The target is alcohol dehydrogenase from Roseburia.

Target sequence: MAVFEKVVHGNLKNVIQNTDTLLKEGKHKLDFRDEYSMTSQGMDVTVRIYQRYNVIPGNSTCITLLFQDNKDGDIKIVGLSAGDEYGIFGMDLGMGARTAQECEEKLESLGGAS

Starting antibody Fv, numbered sequentially along each chain: VH: QVQLQESGPGLVKPSETLSLTCTVSGFSDSSYLWHWVRQAPGKGLEWLGVILLFGDTYYNTPFTSRLTISVDTSKNQFSLKLSSVTAADTAVYYCARYYPPSSDHWGQGTLVTVSS VL: EIVLTQSPDFQSVTPKEKVTITCRASQSVRKYLHWYQQKPDQSPKLLIKHATTLESGIPSRFSGSGSGTDFTLTINSLEAEDAATYYCQQGNVYPRTFGQGTKLEIK

The two are predicted to dock like this:
């Protein structure tokens, strides 16, 4: 399973909108599939699920993005993609790791907080 | 194919506002982020700021009180305004489209001289 | 703000030599370090993105390495057309920052 984390400045709605647009554009587009939101212990959390169809090996890879608003002006983004780096028939040939890497790189433009 | 062109007055008087426009052509994709960068004569590159797709801006710290970056999507134009200029603001000004992992594109740059 | 310090500031080099330029960040920029080439009176041109990825159309004699705080641009067999000023630029946080530049001249 591949994972990345990023912290960006901004409000939750704008960060999600920018992310959605960045993932839909360019090569290796990611299709939005579903969203869930909750407020827990004063934090707003939104989970968004995106899917990429991989022509080779002919499967789909999902990436899950968690957006956490801690109400401090920053949004924490966690990206998760499951995959098998090896395989014969039904394996993703490292597509999960590749999908996570491509997603993380597309989000560079959101900036970052240290 | 994306092309960027800076335009605006080449001469600005001290204390006035420097105003530049970047016109984008050959482009159908509005998702890419647009940056302004400048270079004083004989000096290095200085990042000025960026405008995000939905209007959020980030400015380099020395410019937060003087710089405004805006977009007019109906004209495919991005604008830079820098108020209260001095001779230190004399530079070549570039607009740039930067979207890693994709290609980037730069305008050819325009020299703005701040002088009486 | 992340400060990028390049070394050397200036180098006079002979064609076909290997050239190494370094960039050091004041704090980690992870892989988000990019290299640009700028010739006199021209716009900067992206050479390398994300420390190691060669931009499309850039000759294979250019390569990049490093992560975190220490990065290197290498030109393995310098050609006369490579005389230019080279900048590193970080994309990890806003504000973006450039190194001070490294000017290469041909002997």
């Amino acid at each position: 399973m591949a994972v990345f984390e990023k912290v960006v400045h901004g409000n939750l709605k704008n960060v999600i909108q920018n992310t959605d647009t960045l993932l839909k554009e360019g090569k290796h587009k990611l299709d939005f599939r579903d969203e869930y939101s909750m407020t827990s212990q004063g934090m707003d959390v939104t989970v968004r699920i995106y899917q990429r169809y991989n022509v080779i090996p002919g499967n789909s890879t999902c990436i899950t993005l968690l957006f956490q608003d801690n109400k401090d002006g920053d949004i924490k983004i966690v990206g998760l993609s499951a995959g098998d780096e090896y395989g014969i028939f039904g394996m993703d040939l490292g597509m999960g790791a590749r999908t996570a890497q491509e997603c993380e790189e597309k989000l560079e433009s959101l900036g970052g907080a240290s | 194919q994306v092309q960027l062109q800076e335009s605006g007055p080449g001469l600005v008087k001290p204390s006035e506002t420097l105003s530049l426009t970047c016109t984008v052509s050959g482009f159908s994709d509005s998702s890419y982020l647009w940056h302004w960068v400048r270079q004083a004569p004989g000096k290095g590159l200085e990042w000025l700021g960026v405008i995000l797709l939905f209007g959020d801006t980030y400015y380099n710290t020395p410019f937060t009180s003087r710089l405004t970056i805006s977009v007019d999507t109906s004209k495919n134009q991005f604008s830079l305004k820098l108020s209260s200029v001095t001779a230190a603001d004399t530079a070549v000004y570039y607009c740039a489209r930067y979207y890693p992992p994709s290609s980037d594109h730069w305008g050819q740059g325009t020299l703005v001289t701040v002088s009486s | 703000e992340i400060v990028l310090t390049q070394s050397p500031d200036f180098q006079s080099v002979t064609p076909k030599e290997k050239v190494t330029i370094t960039c050091r960040a004041s704090q980690s920029v992870r892989k988000y370090l990019h290299w640009y080439q700028q010739k006199p009176d021209q716009s900067p041109k992206l050479l390398i993105k994300h420390a190691t990825t060669l931009e499309s159309g850039i000759p294979s004699r250019f390569s990049g390495s490093g992560s975190g705080t220490d990065f290197t641009l290498t030109i393995n067999s310098l050609e006369a057309e490579d005389a230019a000023t080279y900048y590193c630029q970080q994309g990890n946080v806003y504000p973006r920052t450039f190194g001070q530049g490294t000017k290469l001249e041909i002997k």

All structures and outcomes here are computed predictions, unverified by measurement.

## Mutant 1

Does Y to F at VH position 99 leave affinity intact? Yes, predicted affinity holds. Without its hydroxyl, the ring loses a hydrogen bond to the backbone of target L22, and its packing there goes too. New contacts from VH L52 and D56 to target N18 may compensate. The starting sequence remains the working design.

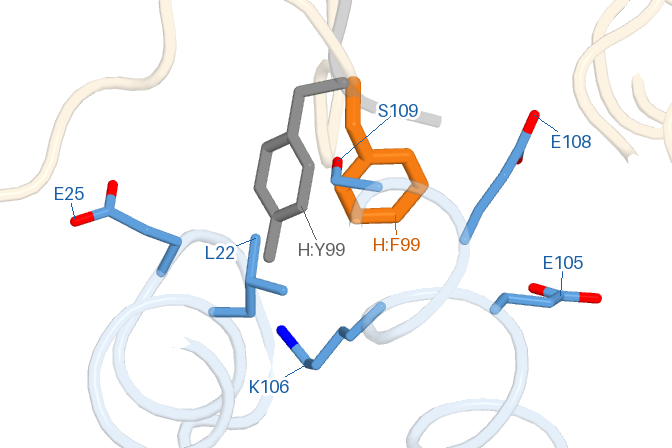
VH Y to F at position 99, with the old side chain gray, the new orange, and target residues, including L22 and K106, blue. In every panel, a dashed line is a polar contact in that particular model; a bond that most other predictions lack is treated as absent in the text.

## Mutant 2

Would L to F at VH position 52 outcompete the working design? Yes, it is predicted to. Leucine only grazes target S109, whereas phenylalanine rests against target N18, S109 and L110, suggesting that the larger ring fills spare room. The edit is kept.

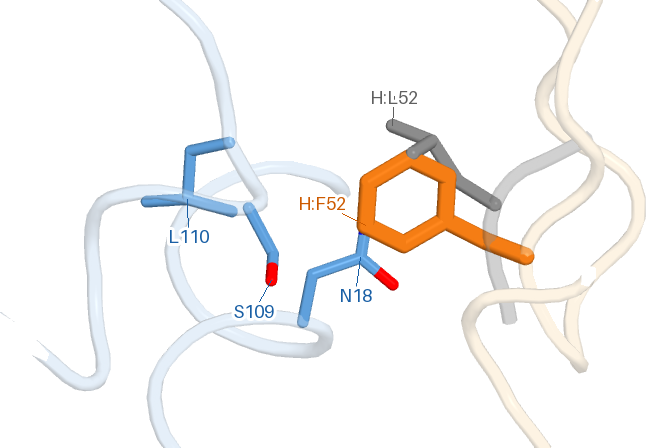
VH L to F at position 52, with target N18, S109 and L110.

## Mutant 3

Do P to K at VH position 100 and R to T at VL position 96 enhance binding? No, predicted binding falls sharply. The proline lies against target E108, and the arginine hydrogen-bonds to that residue's backbone. The mutant cannot be placed reliably, so its contacts are unknown. Neither edit can be blamed alone, and both are dropped.

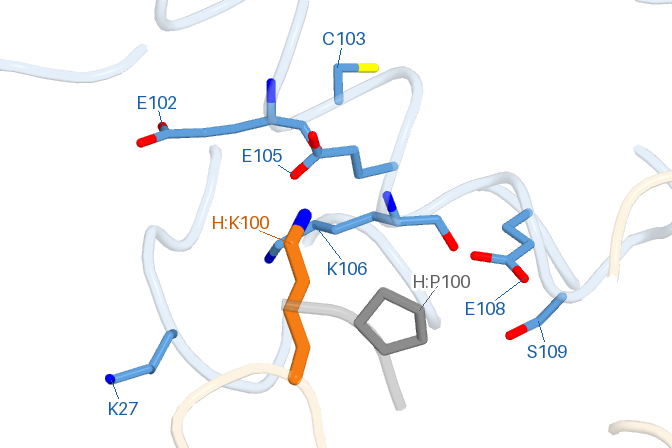
VH P to K at position 100, overlaid on the earlier pose near target E105, E108 and S109.

## Mutant 4

Could you check whether L to P at VH position 53 makes a better binder? The prediction puts it on par with the working design. Proline meets target T21 where leucine has no steady contact, but this brings no evident benefit, and leucine stays.

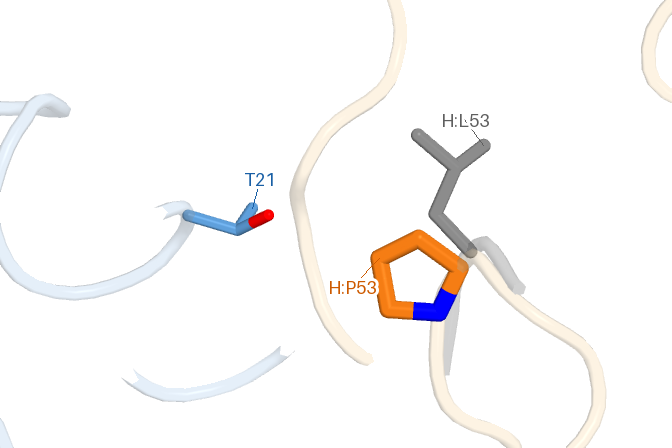
VH L to P at position 53, with target T21.

## Mutant 5

How should Y to M at VH position 98 plus Y to L at VL position 94 rank? Above the working design in predicted binding. VH M98 gives up faint contacts with target E108 and S109. VL L94 loses tyrosine's contacts with target S109 and L110, keeps G111, and gains a hydrogen bond between its backbone and that of target G112. VH P100 also gains a backbone hydrogen bond to target S109. The loops may settle more snugly, though neither edit is tested alone. Both are kept.

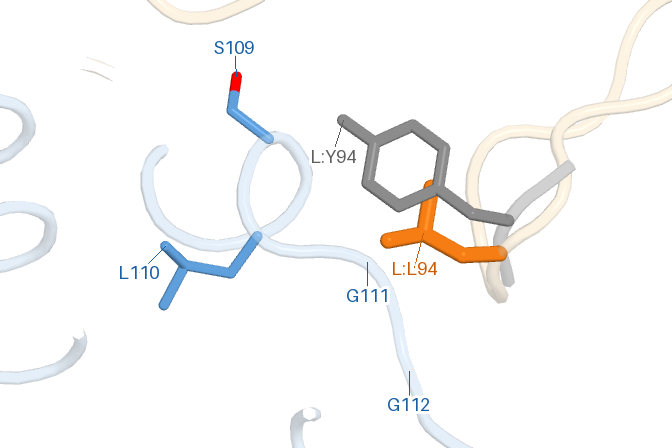
VL Y to L at position 94, with target S109 through G112.

## Mutant 6

Do S to K at VH position 31 and K to D at VL position 31 leave affinity intact? No, predicted affinity drops steeply. In the working design, the serine hydrogen-bonds to target E25 and the lysine forms a salt bridge with target E105. Aspartate could repel that glutamate, but with two edits and no dependable pose, the cause is uncertain. Both are discarded.

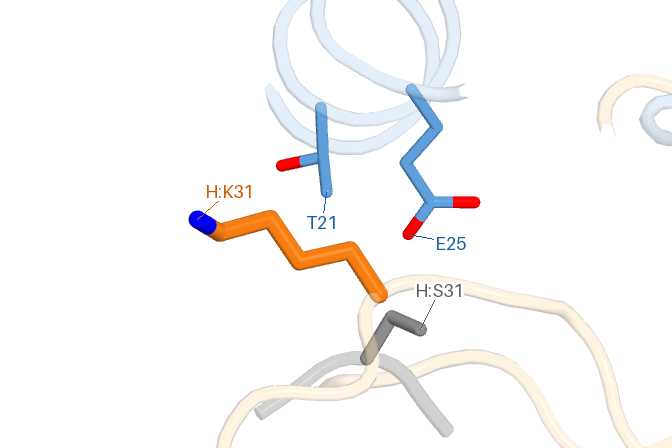
VH S to K at position 31, overlaid on the earlier pose near target T21 and E25.

## Mutant 7

Would L to P at VH position 53 with F to A at VH position 54 outcompete the working design? Yes, it is expected to. Proline keeps the contact with target T21 and adds N18. Alanine keeps target Q17, adds N14, and hydrogen-bonds through its backbone to N18. Compact residues may let CDR-H2 approach this helix more closely. Proline alone is neutral in mutant 4, which points to alanine or the pairing. Both are carried forward.

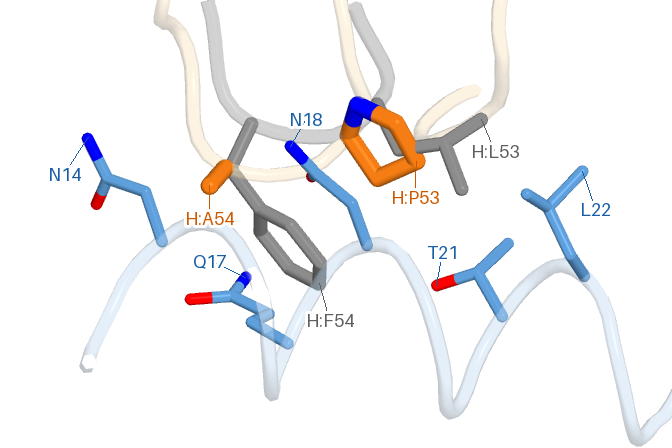
VH L to P at position 53 and F to A at position 54, with target N14, Q17, N18 and T21.

## Mutant 8

Do Y to R at VH position 32 and D to T at VH position 56 enhance binding? No, they reduce modelled binding. Neither residue at 32 holds a target contact. Aspartate touches target N14 and hydrogen-bonds to N18, while threonine only skims them. That loss is a plausible cause, though arginine could act indirectly. Neither edit is kept.

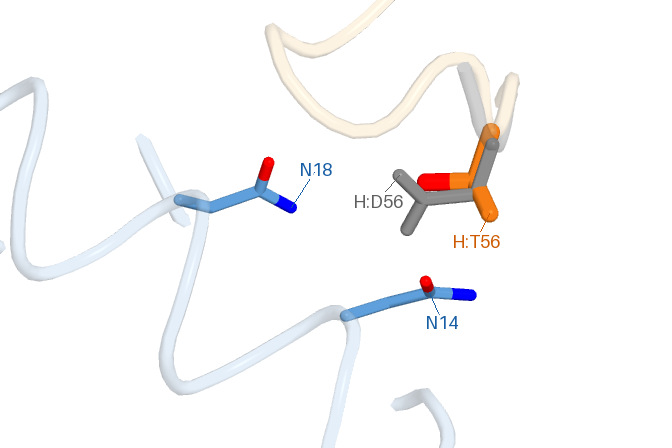
VH D to T at position 56, with target N14 and N18.

## Mutant 9

A supervisor asks: do S to E at VH position 31 and Y to F at VL position 32 make a better binder? No, predicted binding is comparable. Glutamate firms up serine's marginal contact with target T21, and phenylalanine adds target E104 to tyrosine's E108. The extra packing brings no clear gain, so the working design stands.

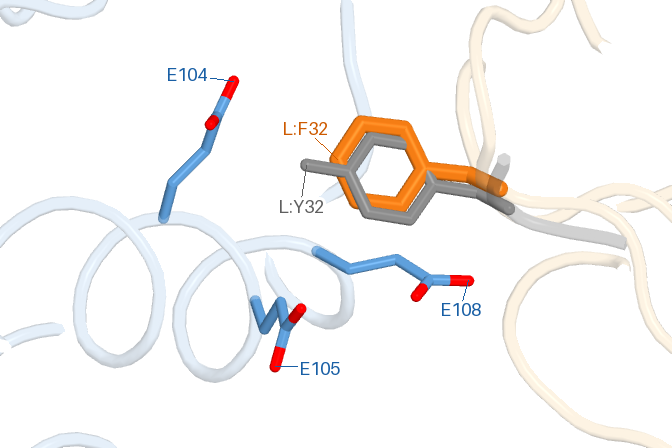
VL Y to F at position 32, with target E104, E105 and E108.

## Mutant 10

Where should H to G at VL position 50 rank? Level with the working design, as modelled. Histidine's packing against target E105 and hydrogen bond to E108 vanish, as does the VL K31 salt bridge. A new bridge from VL R96 to target E108 and added packing by VH P100 may offset this. Histidine stays.

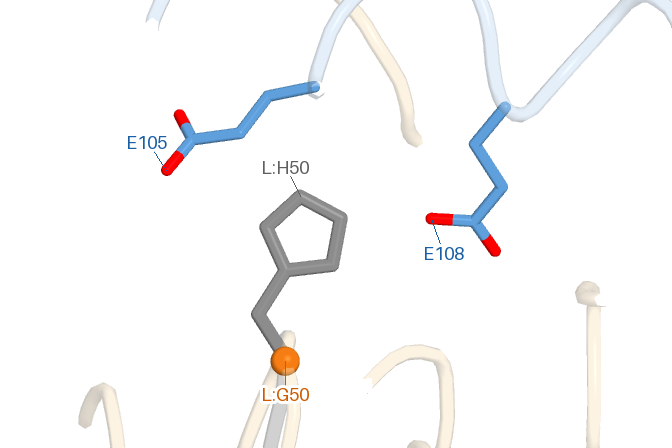
VL H to G at position 50, with target E105 and E108.

## Mutant 11

Does Y to F at both VH position 99 and VL position 32 preserve affinity? Yes, computed affinity is intact. VH F99 loses a glancing contact with target S109, while VL F32 extends from target E108 to E104 and E105. Both hydroxyls appear dispensable, but the working design is unchanged.

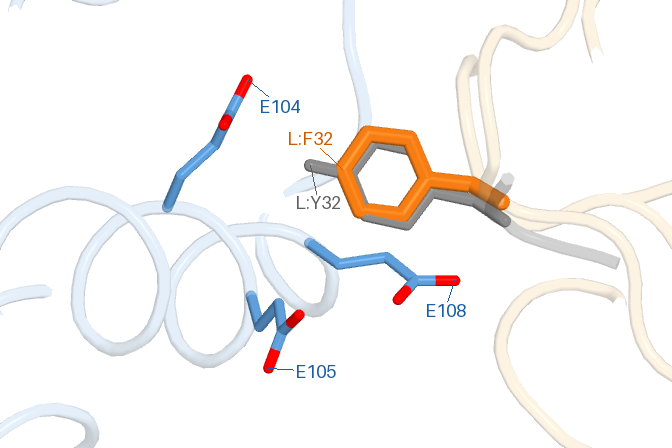
VL Y to F at position 32, beside target E104, E105 and E108.

## Mutant 12

Would Y to R at VL position 32 outcompete the working design? No, it is predicted to lose. Arginine retains the packing against target E108 and forms a salt bridge with E104, but sits near the positive target K6. Meanwhile, VL K31 loses its bridge to target E105. These costs may outweigh the new pairing, and tyrosine stays.

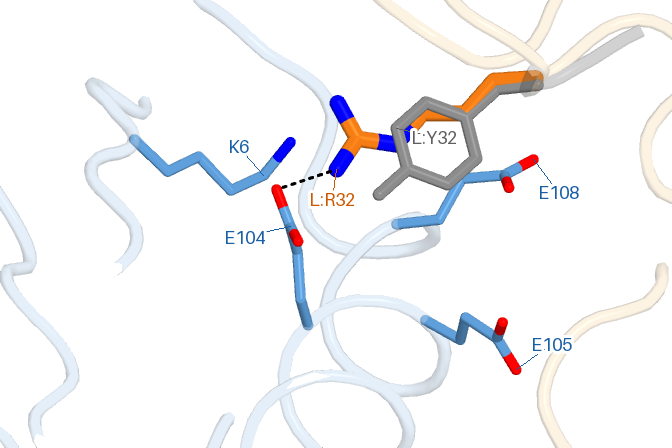
VL Y to R at position 32, with target K6, E104, E105 and E108.

## Mutant 13

Do Y to L at VH position 32 and Y to F at VH position 99 enhance binding? No, predicted binding is essentially unaltered. Before and after, VH position 32 has no stable contact and position 99 only brushes target S109, which may explain the tolerance. Neither edit is adopted.

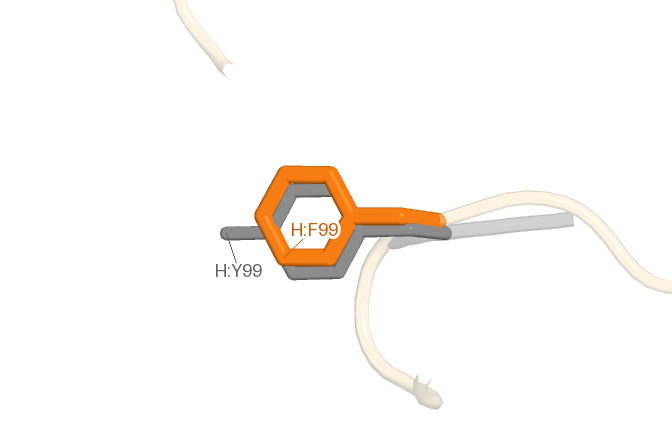
VH Y to F at position 99, with no target residue near enough to draw.

## Mutant 14

Can you help judge whether L to M at VL position 94 makes a better binder? The two are predicted to be on par. Both residues touch target G111 and share the backbone hydrogen bond with G112, so either hydrophobic side chain seems adequate. Leucine stays.

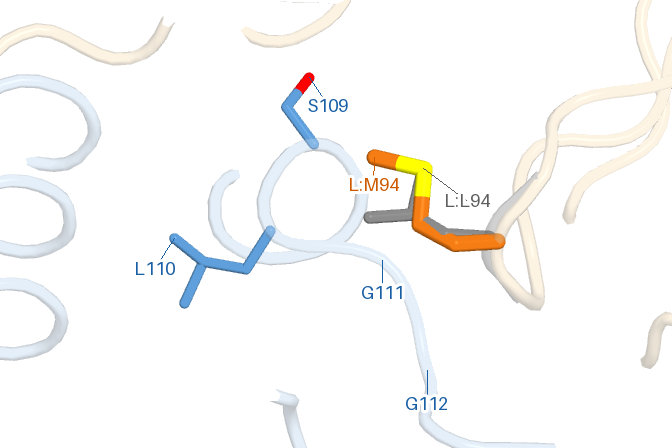
VL L to M at position 94, with target S109 through G112.

## Mutant 15

How should F to V at VH position 52 rank? Far below the working design in predicted binding. Valine keeps the contact with target N18 but loses L110. Like leucine earlier, it seems too small to span them. Phenylalanine stays.

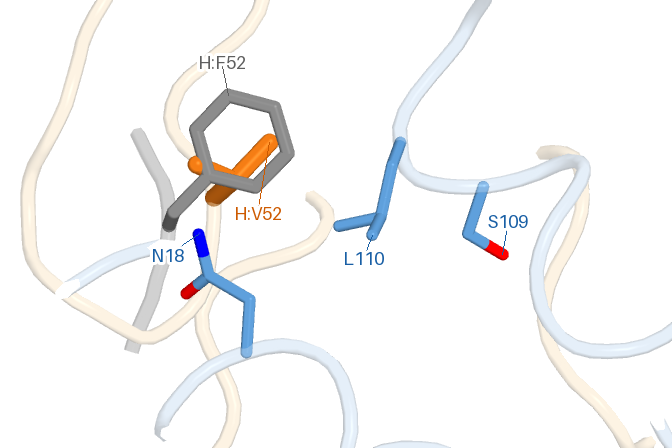
VH F to V at position 52, with target N18, S109 and L110.

## What the target wants

The best design is mutant 7, predicted to bind far better than the start. It carries VH F52, P53, A54 and M98, and VL L94.

Final sequence: VH: QVQLQESGPGLVKPSETLSLTCTVSGFSDSSYLWHWVRQAPGKGLEWLGVIFPAGDTYYNTPFTSRLTISVDTSKNQFSLKLSSVTAADTAVYYCARMYPPSSDHWGQGTLVTVSS VL: EIVLTQSPDFQSVTPKEKVTITCRASQSVRKYLHWYQQKPDQSPKLLIKHATTLESGIPSRFSGSGSGTDFTLTINSLEAEDAATYYCQQGNVLPRTFGQGTKLEIK

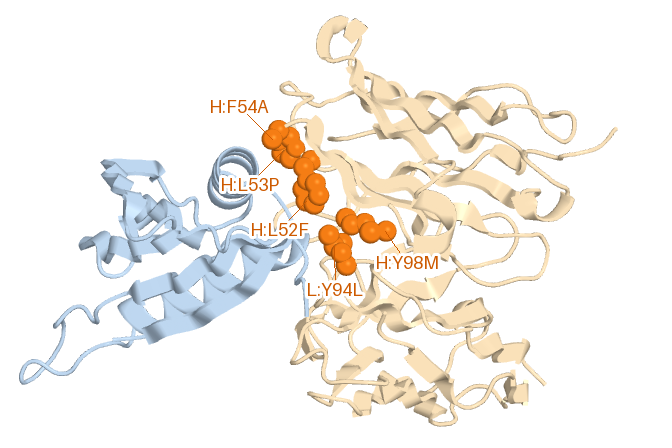
The final complex, with the target pale blue, the binder pale orange, and side chains that differ from the start as orange spheres.

The predictions favor a large aromatic residue at VH 52 spanning target N18 and L110, compact VH P53 and A54, and probably aspartate at VH 56 to hydrogen-bond with target N18. Alongside VH M98, either leucine or methionine suits VL 94, next to target G111 and G112.

Along the target's acidic helix, they favor an aromatic ring at VL 32 and, on evidence from paired edits only, retaining VH P100, VL K31 and VL R96. They argue against shrinking VH 52 or placing arginine at VL 32, near target K6.